# Designing a minibinder against a Streptomyces GIY-YIG nuclease family protein

Target sequence: MNDVAFAIGNFDEETGYRPLHIPDRGHENVVYFILNGNRVKIGTTTHLRNRVRALALAPRNVIACVPGDRRKEDELHARFSELRIGRTEWFAFEDPIADAVNDWHARAIVLRRHANANLFAVPHGA

Starting binder, 66 residues: NEKEEKIETIEEILEDIEELIEAIKKLIEKLKNSDDPKITLRKIKSAIKRIEFLIYYIKKIIKELL

The predicted pose of the binder on its target:
Amino acid sequence: MNDVAFAIGNFDEETGYRPLHIPDRGHENVVYFILNGNRVKIGTTTHLRNRVRALALAPRNVIACVPGDRRKEDELHARFSELRIGRTEWFAFEDPIADAVNDWHARAIVLRRHANANLFAVPHGA
Amino acid sequence: NEKEEKIETIEEILEDIEELIEAIKKLIEKLKNSDDPKITLRKIKSAIKRIEFLIYYIKKIIKELL
């Protein structure tokens, strides 16, 4: 199964990004960026659709998704630590994070033509 | 062939750029009527930055064709 986080549909007026296609099943760990208002949650999951539901948000709120697990999550949390809101996994959505998300969107468009990305691969042994 | 695949990639990137330009046009119309321009301006800046990245990739592909 070829699970790639493609940007789909039209530009979403609330988030400012095209929604990503997110399968409704478990997958290998990914690190997500979930936008709610002016704050973004950076976390990791093996079932992104369920995580979005648990936050009472919609798939369109996921503005970026990259391969990775806890180590990648920790790396991003450290990278954006000055934007972190208290001790939560929520960050102020400002230029440093927006720049990373914008770069991801540009790369995702190009990669959909050049690479077979297994972003939502089924976990081995599952 | 590899040359044809690169040309098709450029064409698809151009389509994505066209969609981003249409999104910017809609955001500019919102800006004319908005009491809260900060968020709309941020979205426009973000869309422009995405176009800049896509143009960079087109230039890279053109270099590979030369």

The site combines a helical stretch of the target, from Asp95 onward, with a loop spanning Phe11 to Arg18. At the start, acidic side chains on binder helix 1 pair with target Arg18 and Arg113. Binder helix 2 touches the loop and runs past target Asp95, Asp99, Asn102, Ala106 and Val110.

All structures and binding outcomes here are computer predictions, not measurements. Every mutation is in the binder, and each mutant is made from and compared with the template, the best design so far.

## The central helix and the neighboring loop

What does Phe53 to Glu do on helix 2?

Result: Predicted binding is reduced, and the template stays. The ring lies against target Asn102 and Asp103, whereas the glutamate mutant cannot be placed reliably. An acid may be unwelcome so near Asp103.

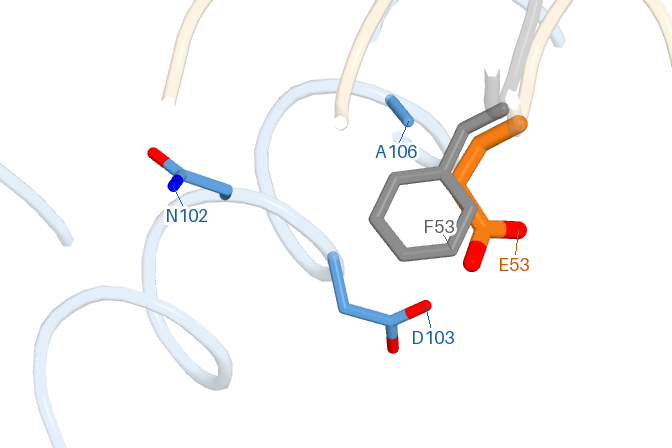
Phe53 to Glu, with the old side chain gray, the new one orange, and target Asn102, Asp103 and Ala106 blue. Only one of the repeated predictions is pictured each time, with dashes for its possible hydrogen bonds; the description keeps to bonds found in a majority of the models.

What happens when Asp16 to Glu, Ala23 to Leu and Ser46 to Asn are combined?

Result: Predicted binding is improved, and all three enter the template. On helix 1, Leu23 reaches target Phe11 and Gly16, where alanine makes no lasting contact. Glu16 keeps the salt bridge to target Arg18, and Asn46 keeps the hydrogen bonds to target Tyr17 and Asn102. The added nonpolar contact is a plausible cause, but no mutation is tested alone.

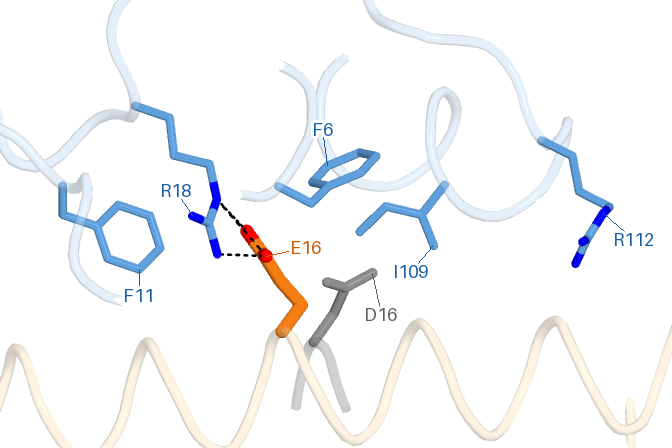
Asp16 to Glu, with target Phe11, Arg18 and Ile109.

How does Phe53 to Leu fare?

Result: It improves predicted binding and is carried forward. The ring touches target Asp99, Asn102 and Asp103, while leucine settles against target Ala106. A compact nonpolar group on alanine's methyl probably suits this spot better than a ring among polar groups.

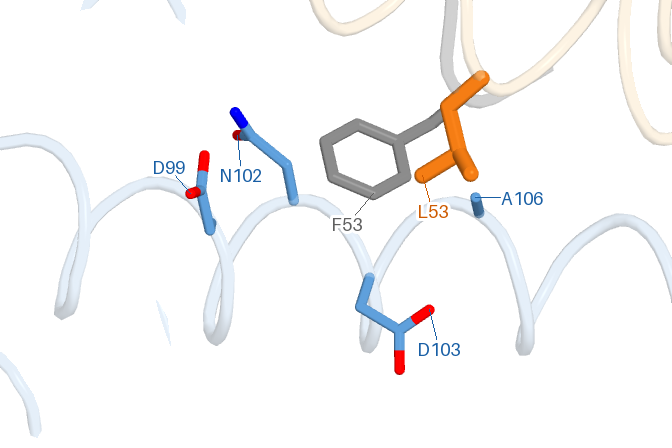
Phe53 to Leu, with target Asp99, Asn102, Asp103 and Ala106.

What follows from Glu16 to Ser, Lys26 to Glu and Leu27 to Met on helix 1?

Result: Predicted binding is greatly reduced, so none is kept. Ser16 offers target Arg18 a hydrogen bond in place of a salt bridge and no longer touches target Phe11 or Ile109. Position 26 trades a salt bridge with target Glu13 for a like-charge approach, and Met27 finds no stable partner. Poorer charge pairing and packing may both contribute.

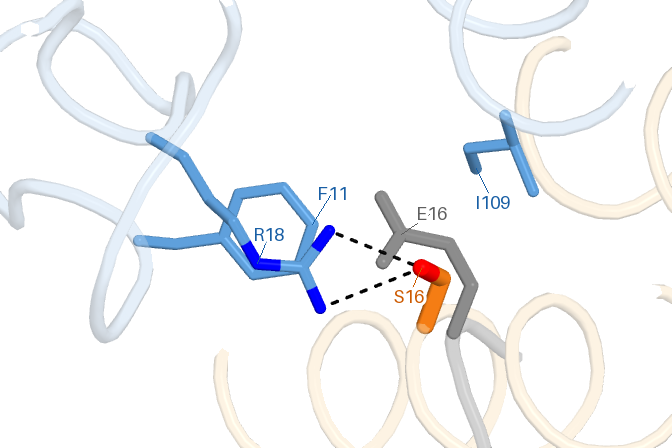
Glu16 to Ser, with target Phe11, Arg18 and Ile109.

Does Glu12 to Asp, a shorter acid on helix 1, matter?

Result: Predicted binding is essentially unchanged, and the template keeps glutamate. The salt bridge moves from target Arg112 to Arg113, apparently an even exchange in this template.

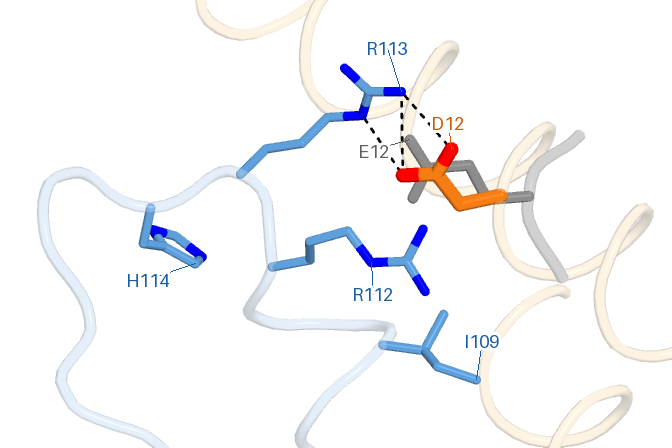
Glu12 to Asp, with target Arg112 and Arg113.

## Along both binder helices

What do Lys43 to Ile and Tyr57 to Phe do together on helix 2?

Result: Predicted binding is greatly improved, and this mutant becomes the template. Ile43 gives up lysine's hydrogen bonds and salt bridge to the loop, instead lying along target Glu14, Thr15 and Gly16. Phe57 retains target Ala106 and Val110 and adds Arg107, while binder Ile13 and Arg42 gain packing. Better nonpolar fit is a likely reason, though the credit cannot be divided.

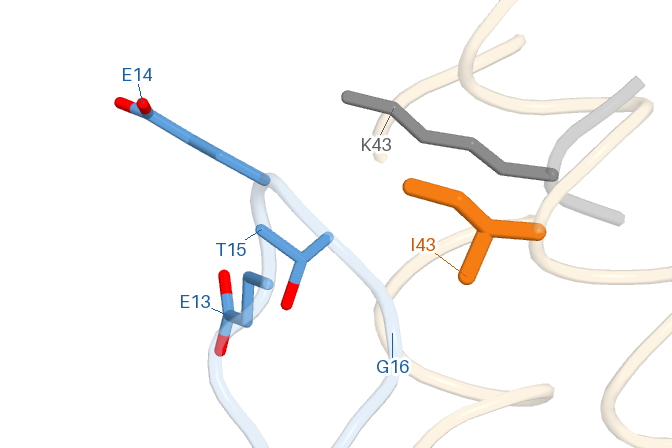
Lys43 to Ile, with target Glu13, Glu14, Thr15 and Gly16.

How about Leu20 to Tyr, Ile39 to Val and Asn46 to Ser?

Result: The trio sharply reduces predicted binding and is dropped. Tyr20 still meets target Phe11, but the smaller Val39 loses target Gly37. Ser46 hydrogen-bonds to target Asn102 without asparagine's packing, and binder Thr9 and Ile13 leave target Val110. These scattered losses may add up.

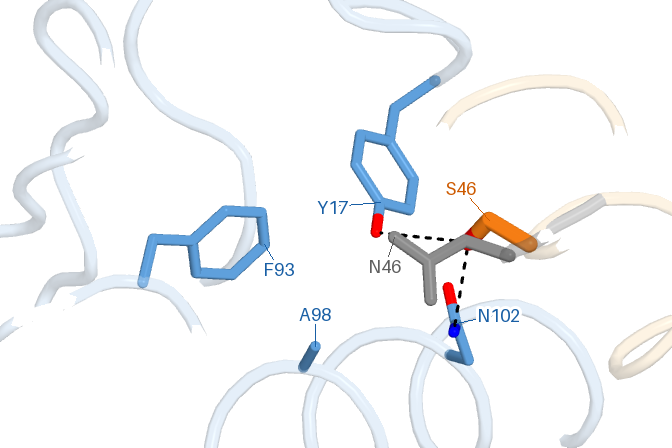
Asn46 to Ser, with target Tyr17, Phe93, Ala98 and Asn102.

What is the effect of Leu54 to Ile?

Result: Predicted binding is about the same, so leucine stays. Leucine touches target Ala106 and Ile109. Isoleucine, branched nearer the backbone, reaches only Ala106, which suggests some tolerance of shape here.

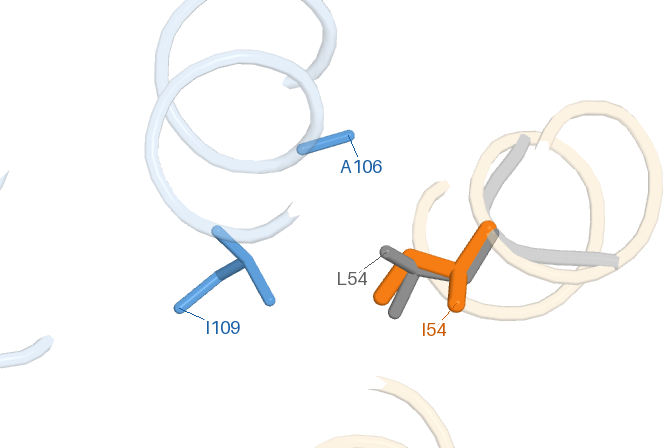
Leu54 to Ile, with target Ala106 and Ile109.

What comes of pairing Glu16 to Lys with Leu23 to Phe?

Result: The pair leaves predicted binding roughly unchanged and is not adopted. Lys16 still rests on target Ile109, but puts a positive charge beside its former salt-bridge partner, target Arg18. Phe23 adds target Glu13 to leucine's contacts. The effects may cancel, or that salt bridge may matter little.

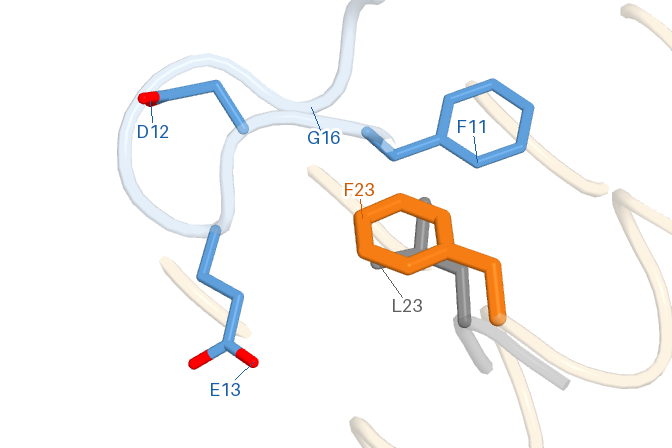
Leu23 to Phe, with target Phe11, Asp12, Glu13 and Gly16.

How does the template respond to Thr9 to Tyr, Leu20 to Arg and Arg42 to Phe?

Result: Predicted binding is greatly reduced, and the template stands. Tyr9 adds contacts around target Val110 and Arg112, but Arg20 brings a like charge near target Arg18. Phe42 lies against target Phe93, Glu94 and Ala98, forfeiting arginine's hydrogen bonds to target Gly37 and Asn38. Repulsion and lost hydrogen bonds could each be responsible.

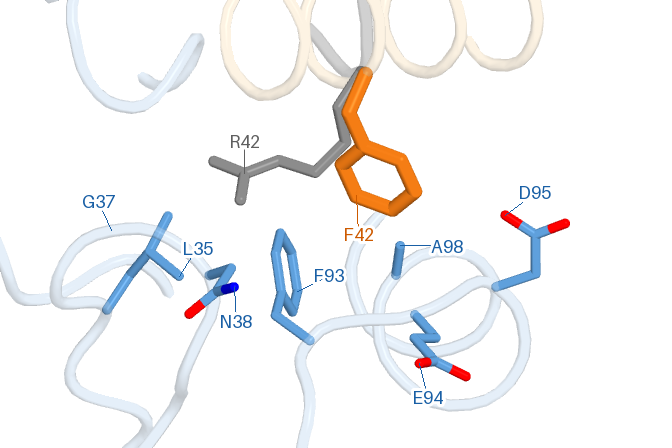
Arg42 to Phe, with target Gly37, Asn38, Phe93, Glu94 and Ala98.

## Around target Val110 and Arg112

What if Glu12 to Met removes a charge?

Result: Predicted binding is effectively unchanged, and glutamate remains. Methionine leans on target Arg112 instead of forming a salt bridge with it, so that charge pair seems dispensable.

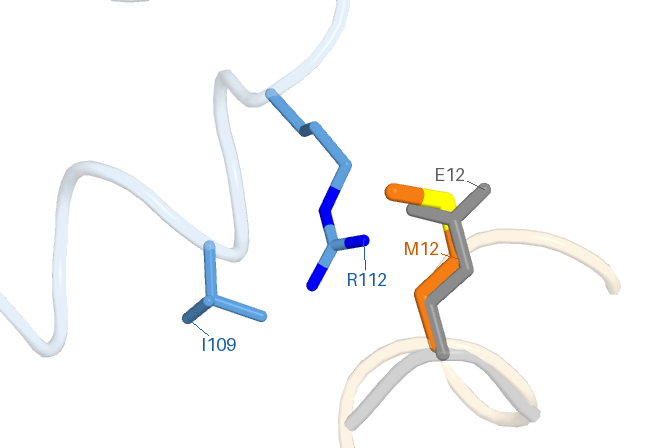
Glu12 to Met, with target Ile109 and Arg112.

What does Phe57 to Leu do?

Result: This single mutation greatly reduces predicted binding and is discarded. The ring spans target Ala106, Arg107 and Val110, while leucine reaches only Ala106. Binder Ile13 also loses target Val110, and binder Leu54 loses target Ile109. The ring appears to support a nonpolar cluster involving both binder helices.

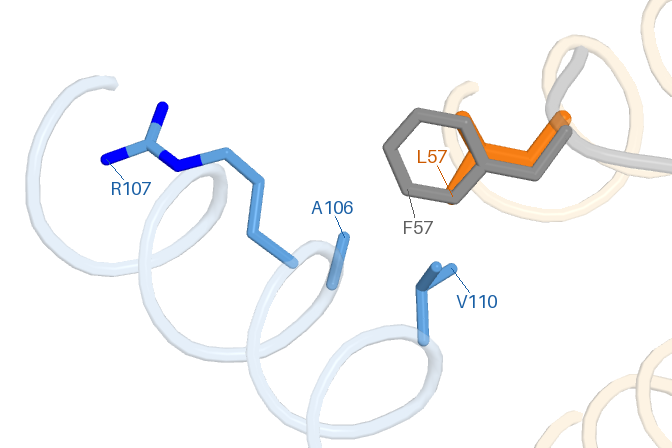
Phe57 to Leu, with target Ala106, Arg107 and Val110.

What about Glu16 to Val, Lys49 to Phe and Phe57 to Trp?

Result: Predicted binding is reduced, and none is carried forward. Val16 loses the salt bridge to target Arg18, and Phe49 loses those to target Asp95 and Asp99. Trp57 touches target Arg107 and Val110 but misses Ala106. The cost could lie in the missing charges, the bulkier ring or both.

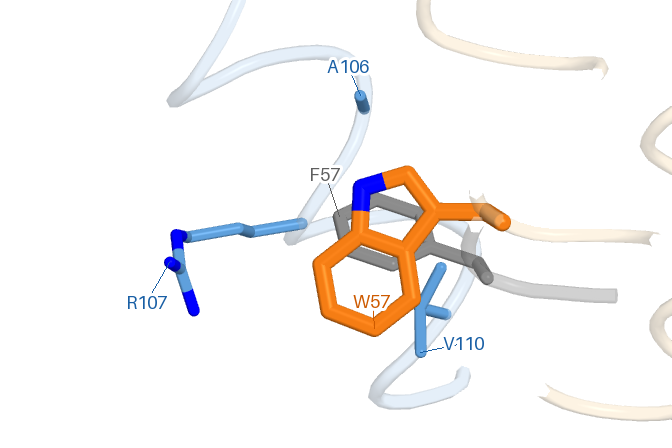
Phe57 to Trp, with target Ala106, Arg107 and Val110.

How do Glu19 to Lys, Ile39 to Asn and Phe57 to Leu fare together?

Result: They reduce predicted binding, leaving the template as it is. Lys19 only grazes target Phe11 and Arg18, both of which glutamate engages. Asn39 loses target Gly37, and Leu57 keeps only target Arg107. The contacts do not explain why the drop is smaller than with Leu57 alone.

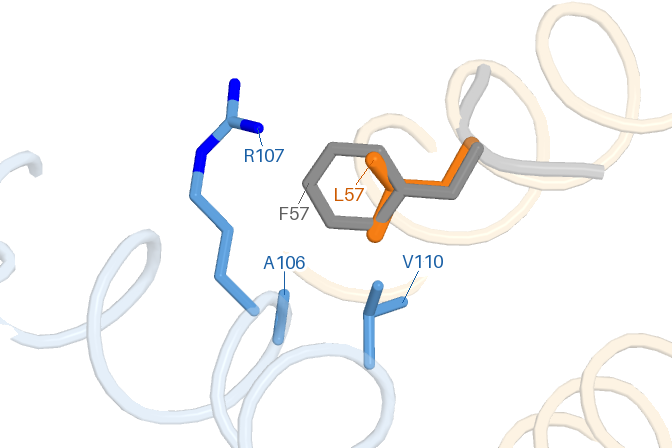
Phe57 to Leu in this mutant, with target Ala106, Arg107 and Val110.

What does Glu12 to Asp do in the present template?

Result: Predicted binding is improved, and the aspartate is kept. Its salt bridge again shifts from target Arg112 to Arg113. The template now carries Ile43 and Phe57, so context may matter, but the local contacts do not account for the different outcome.

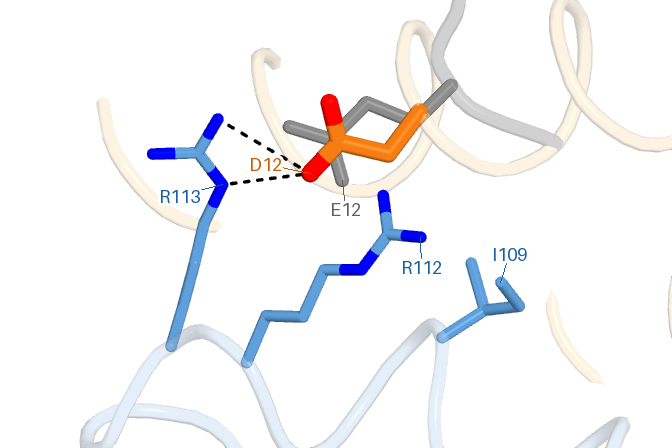
Glu12 to Asp, with target Ile109, Arg112 and Arg113.

## Beside target Asp103 and Glu13

What happens with Lys30 to Asp and Leu53 to Glu?

Result: Predicted binding is greatly reduced, so both are dropped. Asp30 sits near target Glu13, which lysine only brushes. Glu53 keeps target Ala106 but loses Asn102 and approaches Asp103. Repulsion is plausible at both places, consistent with the earlier glutamate at position 53.

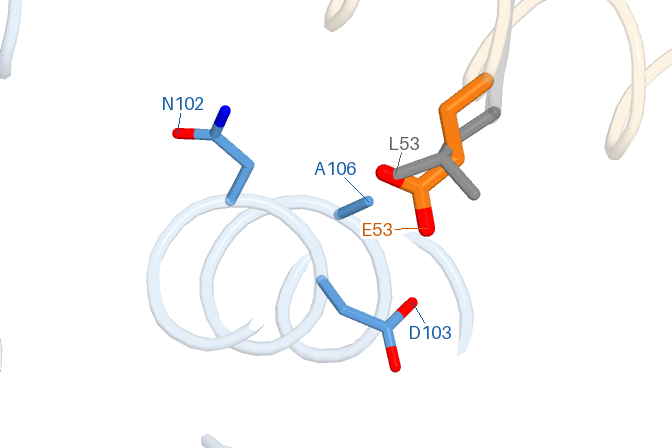
Leu53 to Glu, with target Asn102, Asp103 and Ala106.

What does Leu23 to Phe do on its own?

Result: Predicted binding is about unchanged, and leucine stays. The ring keeps target Phe11 and Gly16 and adds target Asp12 and Glu13, while binder Ile39 loses target Gly37. Covering more of the loop seems to bring no net gain.

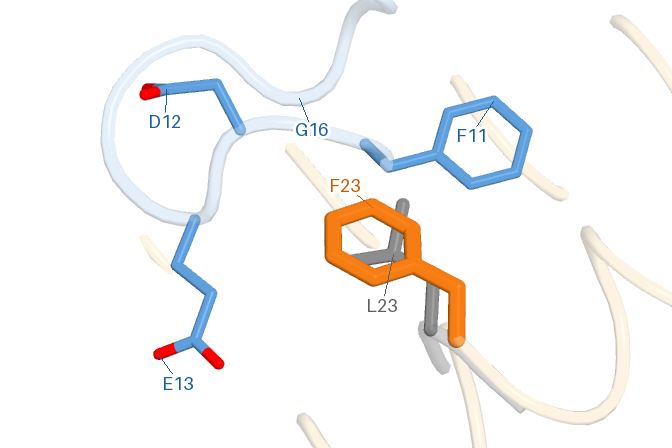
Leu23 to Phe, with target Phe11, Asp12, Glu13 and Gly16.

## What the target wants from a binder

The best design carries Glu12 to Asp, Asp16 to Glu, Ala23 to Leu, Lys43 to Ile, Ser46 to Asn, Phe53 to Leu and Tyr57 to Phe. Its predicted binding is greatly improved over the start, and its interface is modelled with confidence.

Final sequence: NEKEEKIETIEDILEEIEELIELIKKLIEKLKNSDDPKITLRIIKNAIKRIELLIYFIKKIIKELL

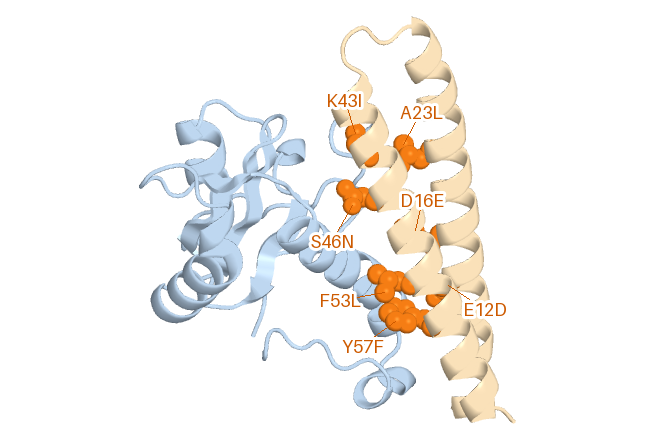
The whole final complex, with the target pale blue, the binder pale orange and side chains that differ from the start as orange spheres.

The predictions favor nonpolar side chains of the right size against target Ala106 to Val110. Single mutations give the clearest evidence: leucine is preferred to phenylalanine at binder position 53, and phenylalanine to leucine at 57. Binder Ile13 and Leu54 complete that patch. Leu23 and Ile43 against the target loop, and Asn46 against target Asn102, also appear favorable, though they arrive only in combinations.

Around this packing, the favored design places acids at binder positions 12, 16 and 19 opposite target arginines, lysines at 45 and 49 opposite target aspartates, and Arg42 within hydrogen-bonding reach of target Gly37. Binder positions 12, 23 and 54 tolerate some variation.

The predictions argue most directly against glutamate at 53 and against trading the ring at 57 for leucine. Combined mutants also suggest avoiding acids at 26 and 30, near target Glu13, and arginine at 20, near target Arg18.